Mutations in a minibinder against a bacterial DUF2442 domain-containing protein

This site on a bacterial DUF2442 domain-containing protein mixes nonpolar side chains with acidic ones and exposed loop backbone. A binder has to cover the greasy surface while giving the nearby polar groups either a partner or access to water. Here the binder is a helical protein of 92 residues.

Target sequence: MLHIKSAEYVVDYKIWVAFDDGTSGEVDLDGVLSGPVFEPLKDIAVFRKVSVDPELETVVWPNGADLAPEFLKGLHNEQMQQVPKMHG

Starting binder sequence: SHQQQEILNMIYPILMKYRGNKEIRFLQNYLYNLKYRLEKATEEKIEKAKEVAEEFYESVEEFKEENEEDEELQEDLEEMLEDIEELKELIQ

The predicted pose of the binder on its target:
């Protein structure tokens, strides 16, 4: 079962997450912060306070919002596939 | 428990049905959240799954209101509401 070991605010609506399977990466959450629980996270002052709840073992925000590790992993993988390689 | 497993068995086909639809990606987080909580579940965490299911339903309704003009999307969201209703009945 996948868990999050650590999470950090990066910039804009991006966070860095480390999974307990030994992988880590940046996840862009722009576009997924909708609905009553997630809309408040559009305020960067709230969004940047992301942390890992040691009992839930995933990312949480001060208003009680949380995201599942599998969702974050899938989003990260998809975003890595959509980034063109930089050549010169 | 048997109830948790029944709900998990229902979630997987729903996730597969909407896989790859980028427009509703933000709603898929609720399905993953339900799955995660049910896989970690104690009785306490099943109550939180009920809360997530209600938030999911509300978020879909709100998205429908914001996108009334998109008839194709409305059909998908109506189907999603039906799926959520079934999940809510099983979680009860």
């Amino acid at each position: 079962m996948l868990h999050i070991k650590s999470a950090e605010y990066v910039v804009d609506y991006k966070i860095w997450v480390a999974f307990d399977d030994g992988t880590s990466g940046e996840v862009d959450l722009d576009g997924v912060l909708s609905g009553p629980v997630f809309e408040p996270l559009k305020d960067i002052a709230v969004f940047r306070k992301v942390s890992v709840d040691p009992e839930l073992e995933t990312v949480v925000w001060p208003n009680g919002a949380d995201l599942a590790p599998e969702f974050l992993k899938g989003l990260h993988n998809e975003q890595m596939q959509q980034v063109p390689k930089m050549h010169g | 428990s048997h109830q948790q497993q029944e709900i998990l068995n229902m979630i997987y086909p729903i996730l597969m049905k909407y896989r790859g639809n980028k427009e509703i990606r933000f709603l898929q987080n609720y399905l993953y959240n339900l799955k995660y909580r049910l896989e970690k579940a104690t009785e306490e965490k099943i109550e939180k799954a009920k809360e997530v299911a209600e938030e999911f339903y509300e978020s879909v309704e709100e998205f429908k209101e914001e996108n009334e003009e998109d008839e194709e999307l409305q059909e998908d969201l109506e189907e999603m509401l039906e799926d959520i209703e079934e999940l809510k009945e099983l979680i009860q």

The structures and effects on binding described here are a prediction model's plausible guesses, and none has been measured. Each design is compared with the parent sequence, meaning the best one so far, and its mutations carry forward only where stated.

Design 1 changes R to L at position 37 and E to D at position 39. Binder R37 forms a salt bridge with target D66, while binder E39 rests against target M1, near the like charge of E70. Predicted affinity decreases, and the binder has no reliable placement. Losing the salt bridge is a plausible cause, though the two mutations cannot be separated.

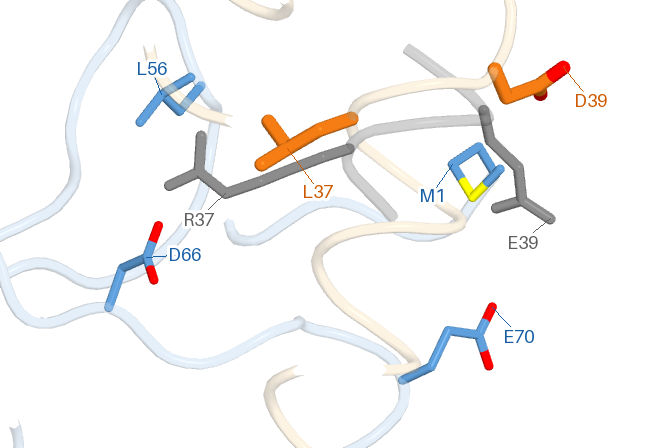
R to L at 37 and E to D at 39, with old side chains gray, new ones orange, and target M1, L56, D66 and E70 blue. Dashes in these pictures mark polar contacts in a single prediction; a bond that most other predictions lack is treated as absent in the text.

Design 2 changes Y to V at position 32, which lies against target E70 and F71, and R to H at position 37, the partner of target D66. Predicted affinity holds about level. The valine still touches target F71, and the histidine hydrogen-bonds to D66 and meets L56. Contacts elsewhere shift too, with gains around target L56 and G64 perhaps offsetting losses around E70 and F71.

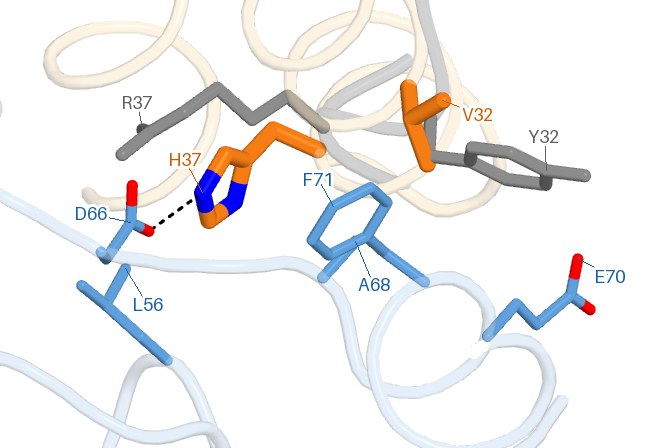
Y to V at 32 and R to H at 37, with target L56, D66, E70 and F71.

Design 3 changes Y to K at position 36 and E to K at position 55. The tyrosine nestles among target M1, L56, T58, A68 and P69, hydrogen-bonding to H3 and the backbone of L56 and E57; the glutamate touches target V37. Predicted affinity decreases sharply, and no dependable bound structure emerges. A flexible lysine probably fills the ring's space poorly, although the other mutation may contribute.

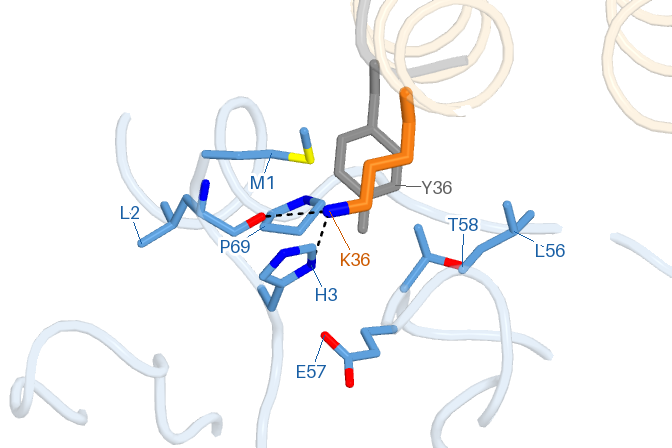
Y to K at 36, with target M1, H3, L56, E57, T58 and P69.

Design 4 replaces the same tyrosine, Y to F at position 36, and changes Q to G at position 28, which grazes target F71. The result is a decrease in predicted affinity, with the binder's position uncertain. Phenylalanine lacks the hydrogen-bonding hydroxyl and glycine tends to destabilize a helix, so either could be responsible.

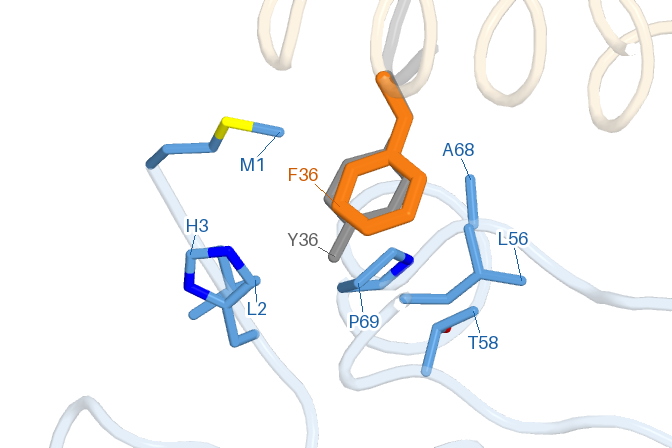
Y to F at 36, with target M1, H3, L56, T58, A68 and P69.

Design 5 changes E to K at position 44 and S to T at position 59, both in the third helix. The glutamate has no lasting target contact, and the serine brushes target G35 and P36. Predicted affinity increases, and this becomes the parent sequence. Binder K44 forms a salt bridge with target E55, and neighboring binder K45 settles against target L56, while the threonine remains peripheral. Reversing a charge beside an acidic loop is the likelier explanation, but it is not tested alone.

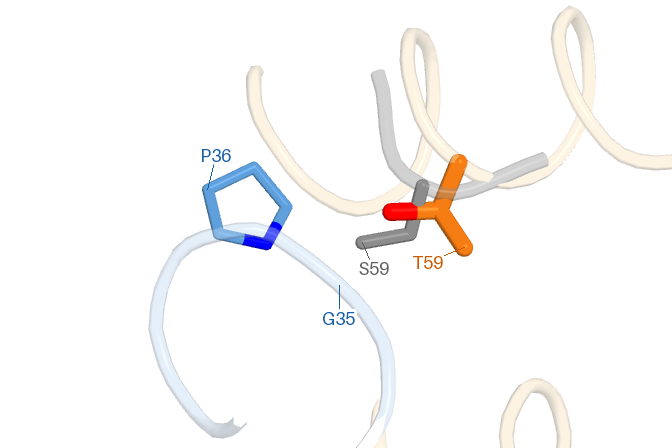
S to T at 59, with target G35 and P36.

Design 6 changes N to A at position 33 and Y to E at position 36. The asparagine hydrogen-bonds to both side chain and backbone of target D66, and the tyrosine still sits between target M1, L56 and their neighbors. Predicted affinity decreases. The binder shifts, with its alanine only skimming target D66 and A68 and its glutamate reaching M1, P69 and H3. New backbone hydrogen bonds from binder N29 apparently cannot make up for the lost interactions.

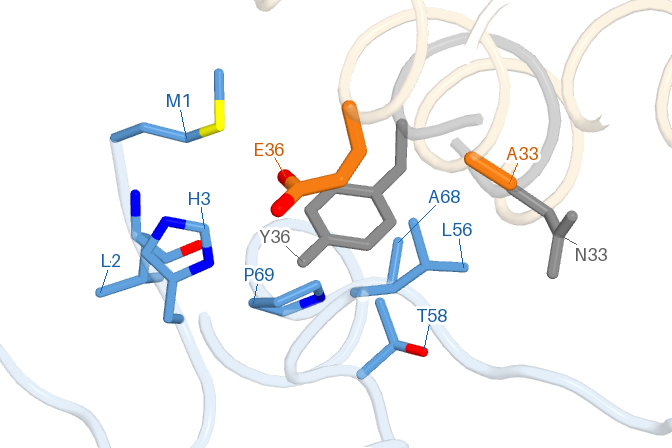
N to A at 33 and Y to E at 36, with target M1, H3, A68 and P69.

Design 7 changes E to D at position 39, against target M1, and E to G at position 58, at the edge of target P36. A decrease in predicted affinity follows. The aspartate keeps the M1 contact and the glycine has no steady partner, so contacts explain little. Both new residues favor helices less than glutamate does, which may matter.

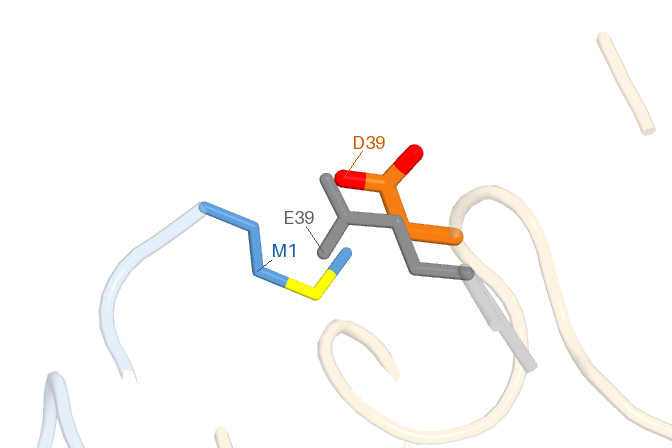
E to D at 39, with target M1.

Design 8 changes Y to E at position 36 and K to E at position 40. The tyrosine contacts the target cluster around M1 and L56; the lysine, in a binder loop, touches target M1 and pairs with E57. Predicted affinity increases, and both mutations join the parent sequence. Each glutamate touches target M1 and hydrogen-bonds to H3, despite the nearby negative charge of E57. Binder F26 also gains contacts with target F38, L67 and F71. These gains may outweigh the lost ring. Design 6 has the same mutation at position 36, so its value seems to depend on the accompanying change.

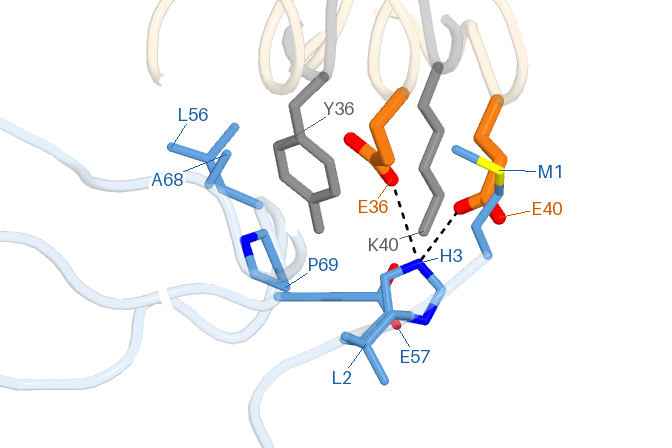
Y to E at 36 and K to E at 40, with target M1, H3, L56 and E57.

Design 9 changes R to F at position 25 and N to A at position 33. The arginine pairs with target E78, and the asparagine hydrogen-bonds to target D66 while touching A68. Predicted affinity decreases greatly. The new ring lies against target V32, F71 and L75, but binder F26 loses target F38, L67 and F71, and the alanine makes no bond to D66. Both designs with this alanine fare worse, suggesting that the asparagine matters.

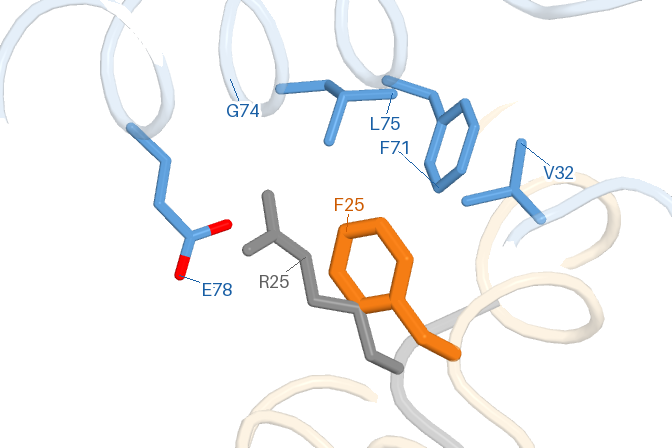
R to F at 25, with target V32, F71, L75 and E78.

Design 10 changes E to A at position 36 and E to G at position 40, the two glutamates that meet target M1 and H3. There is a large decrease in predicted affinity. The alanine scarcely reaches M1, the glycine holds no contact, and binder K45 loses its salt bridge to target E57. Relieving repulsion from E57 seems to be worth much less than the interactions given up.

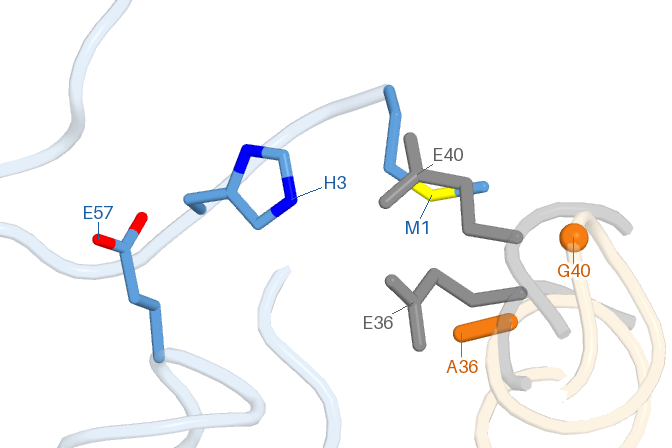
E to A at 36 and E to G at 40, with target M1, H3 and E57.

Design 11 changes R to F at position 25, the partner of target E78, and E to N at position 55, which leans on target V37. Predicted affinity is essentially unchanged. The phenylalanine finds no stable partner, while the asparagine stays against V37. The salt bridge may be dispensable, or the second mutation may mask its loss.

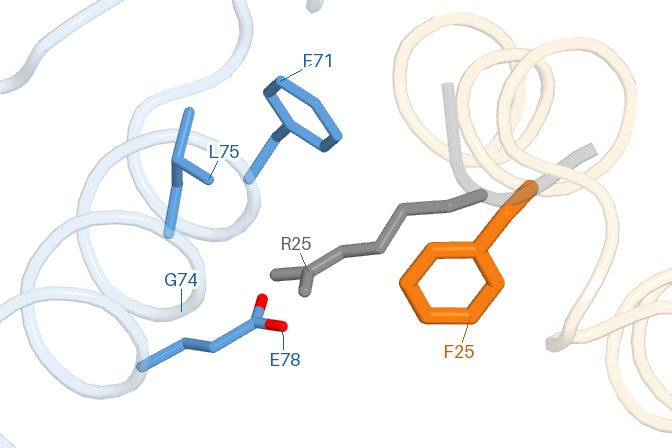
R to F at 25, with target F71, G74, L75 and E78.

Design 12 changes G to D at position 20, a loop residue without regular target contact, and R to F at position 25, again replacing the partner of target E78. Predicted affinity stays about the same. Neither new residue engages the target consistently. This supports a minor role for that salt bridge and points toward the alanine, or the combination, as the trouble in design 9.

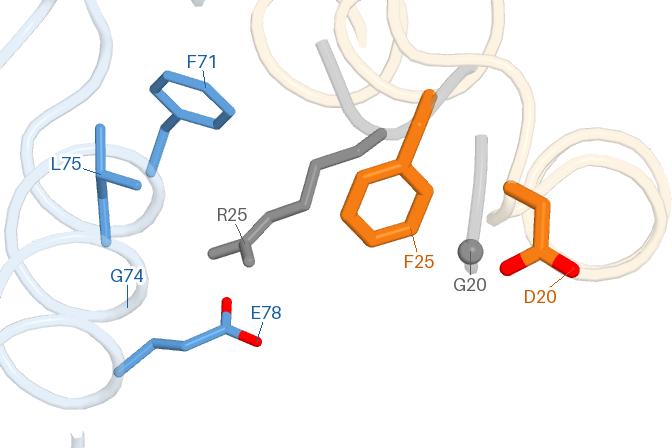
G to D at 20 and R to F at 25, with target F71, L75 and E78.

Design 13 changes Q to F at position 28, which in this parent lies against target F71, and E to N at position 55, against target V37. Predicted affinity increases, making this the parent sequence. The phenylalanine only grazes F71 and the asparagine keeps V37, so the contacts do not explain the gain. The level outcome of design 11, which shares the asparagine, hints at a role for position 28 without isolating it.

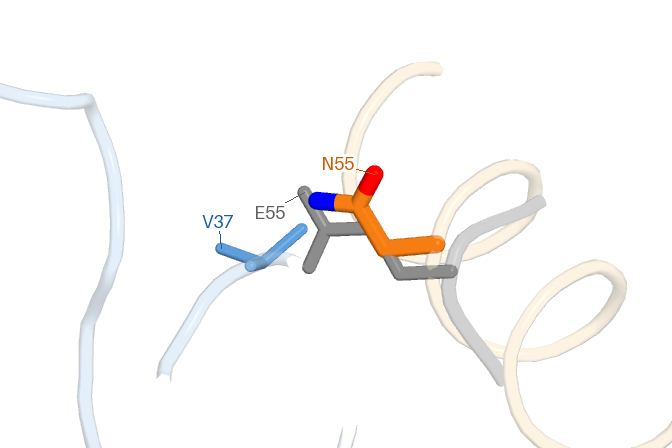
E to N at 55, with target V37.

Design 14 changes Y to R at position 32 and K to T at position 45. The tyrosine covers target E70 and F71; the lysine lies along target L56 and pairs with E57. Predicted affinity decreases steeply, and the binder cannot be placed with confidence. Losing a ring and a salt bridge together may be too costly. Since valine is tolerated at position 32 in design 2, nonpolar character may matter more there than aromaticity.

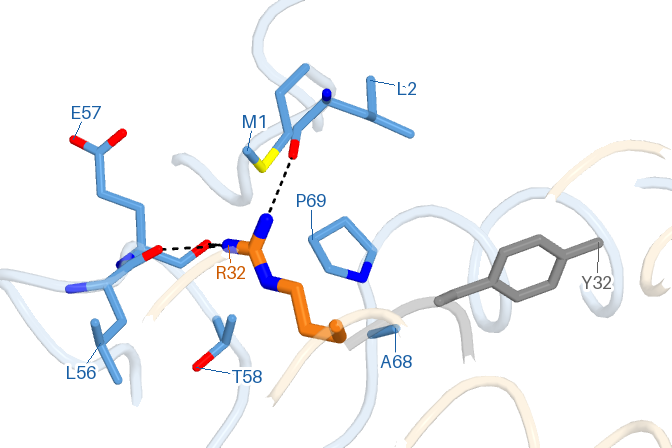
Y to R at 32, with target M1, L56, E57, A68 and P69.

Design 15 changes K to I at position 35 and T to Y at position 59. The lysine lightly touches target M1, as the threonine does target G35 and P36. The decrease in predicted affinity is large, leaving no trustworthy complex to inspect. Tyrosine might crowd the target loop, or isoleucine might suit its helical site poorly.

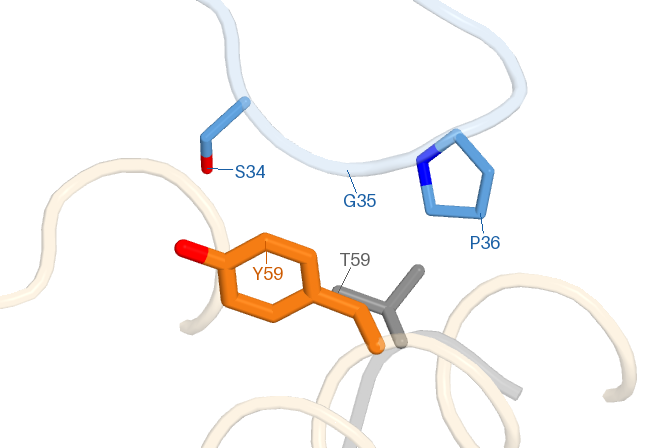
T to Y at 59, laid onto the parent's pose, with target S34, G35 and P36.

Design 16 changes K to R at position 45, which contacts target L56 and E57, and E to H at position 51, which has no persistent target partner. Predicted affinity decreases. The arginine keeps both contacts and adds hydrogen bonds to the backbone of target E55 and L56, while the histidine remains unengaged. The contacts do not account for the loss, a reminder that extra hydrogen bonds need not improve a design.

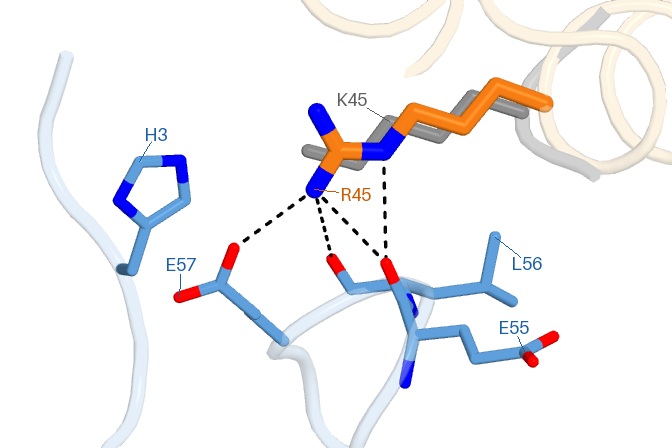
K to R at 45, with target H3, E55, L56 and E57.

The best overall is design 13, whose predicted affinity is far above the start and whose modelled interface is confident. It carries Q to F at position 28, Y to E at 36, K to E at 40, E to K at 44, E to N at 55 and S to T at 59.

Final binder sequence: SHQQQEILNMIYPILMKYRGNKEIRFLFNYLYNLKERLEEATEKKIEKAKEVAENFYETVEEFKEENEEDEELQEDLEEMLEDIEELKELIQ

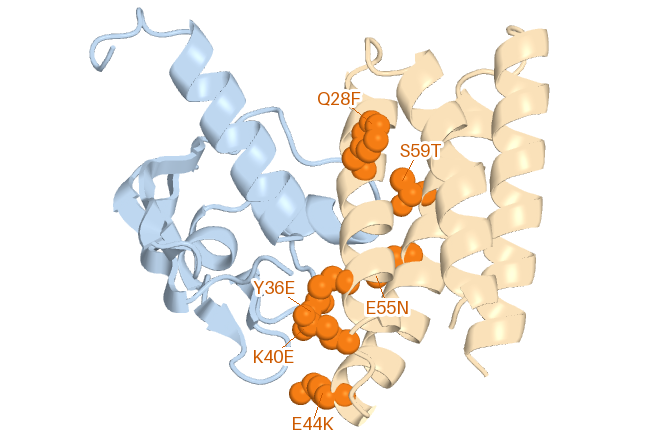
The final complex, with the target pale blue, the binder pale orange and side chains that differ from the start as orange spheres.

The predictions favor a second helix that combines nonpolar cover with polar anchors. Binder F26 lies on the target patch around V32, F38, L67 and F71, and binder Y32 covers target E70 and F71. Binder N29, N33 and R37 supply hydrogen bonds or a salt bridge around target D66. At binder positions 36 and 40, a pair of glutamates reaching target M1 and H3 is favored. On the third helix, lysines at 44 and 45 meet target D53, E55 and E57 while lying against L56.

The predictions disfavor designs that trim both 36 and 40 to tiny residues, remove side-chain hydrogen bonding at 33 or 37, or put glycine in a helix. Arginine at 32, replacement of the lysine at 45 and a bulky ring at 59 also call for caution, although each is seen only alongside a second mutation.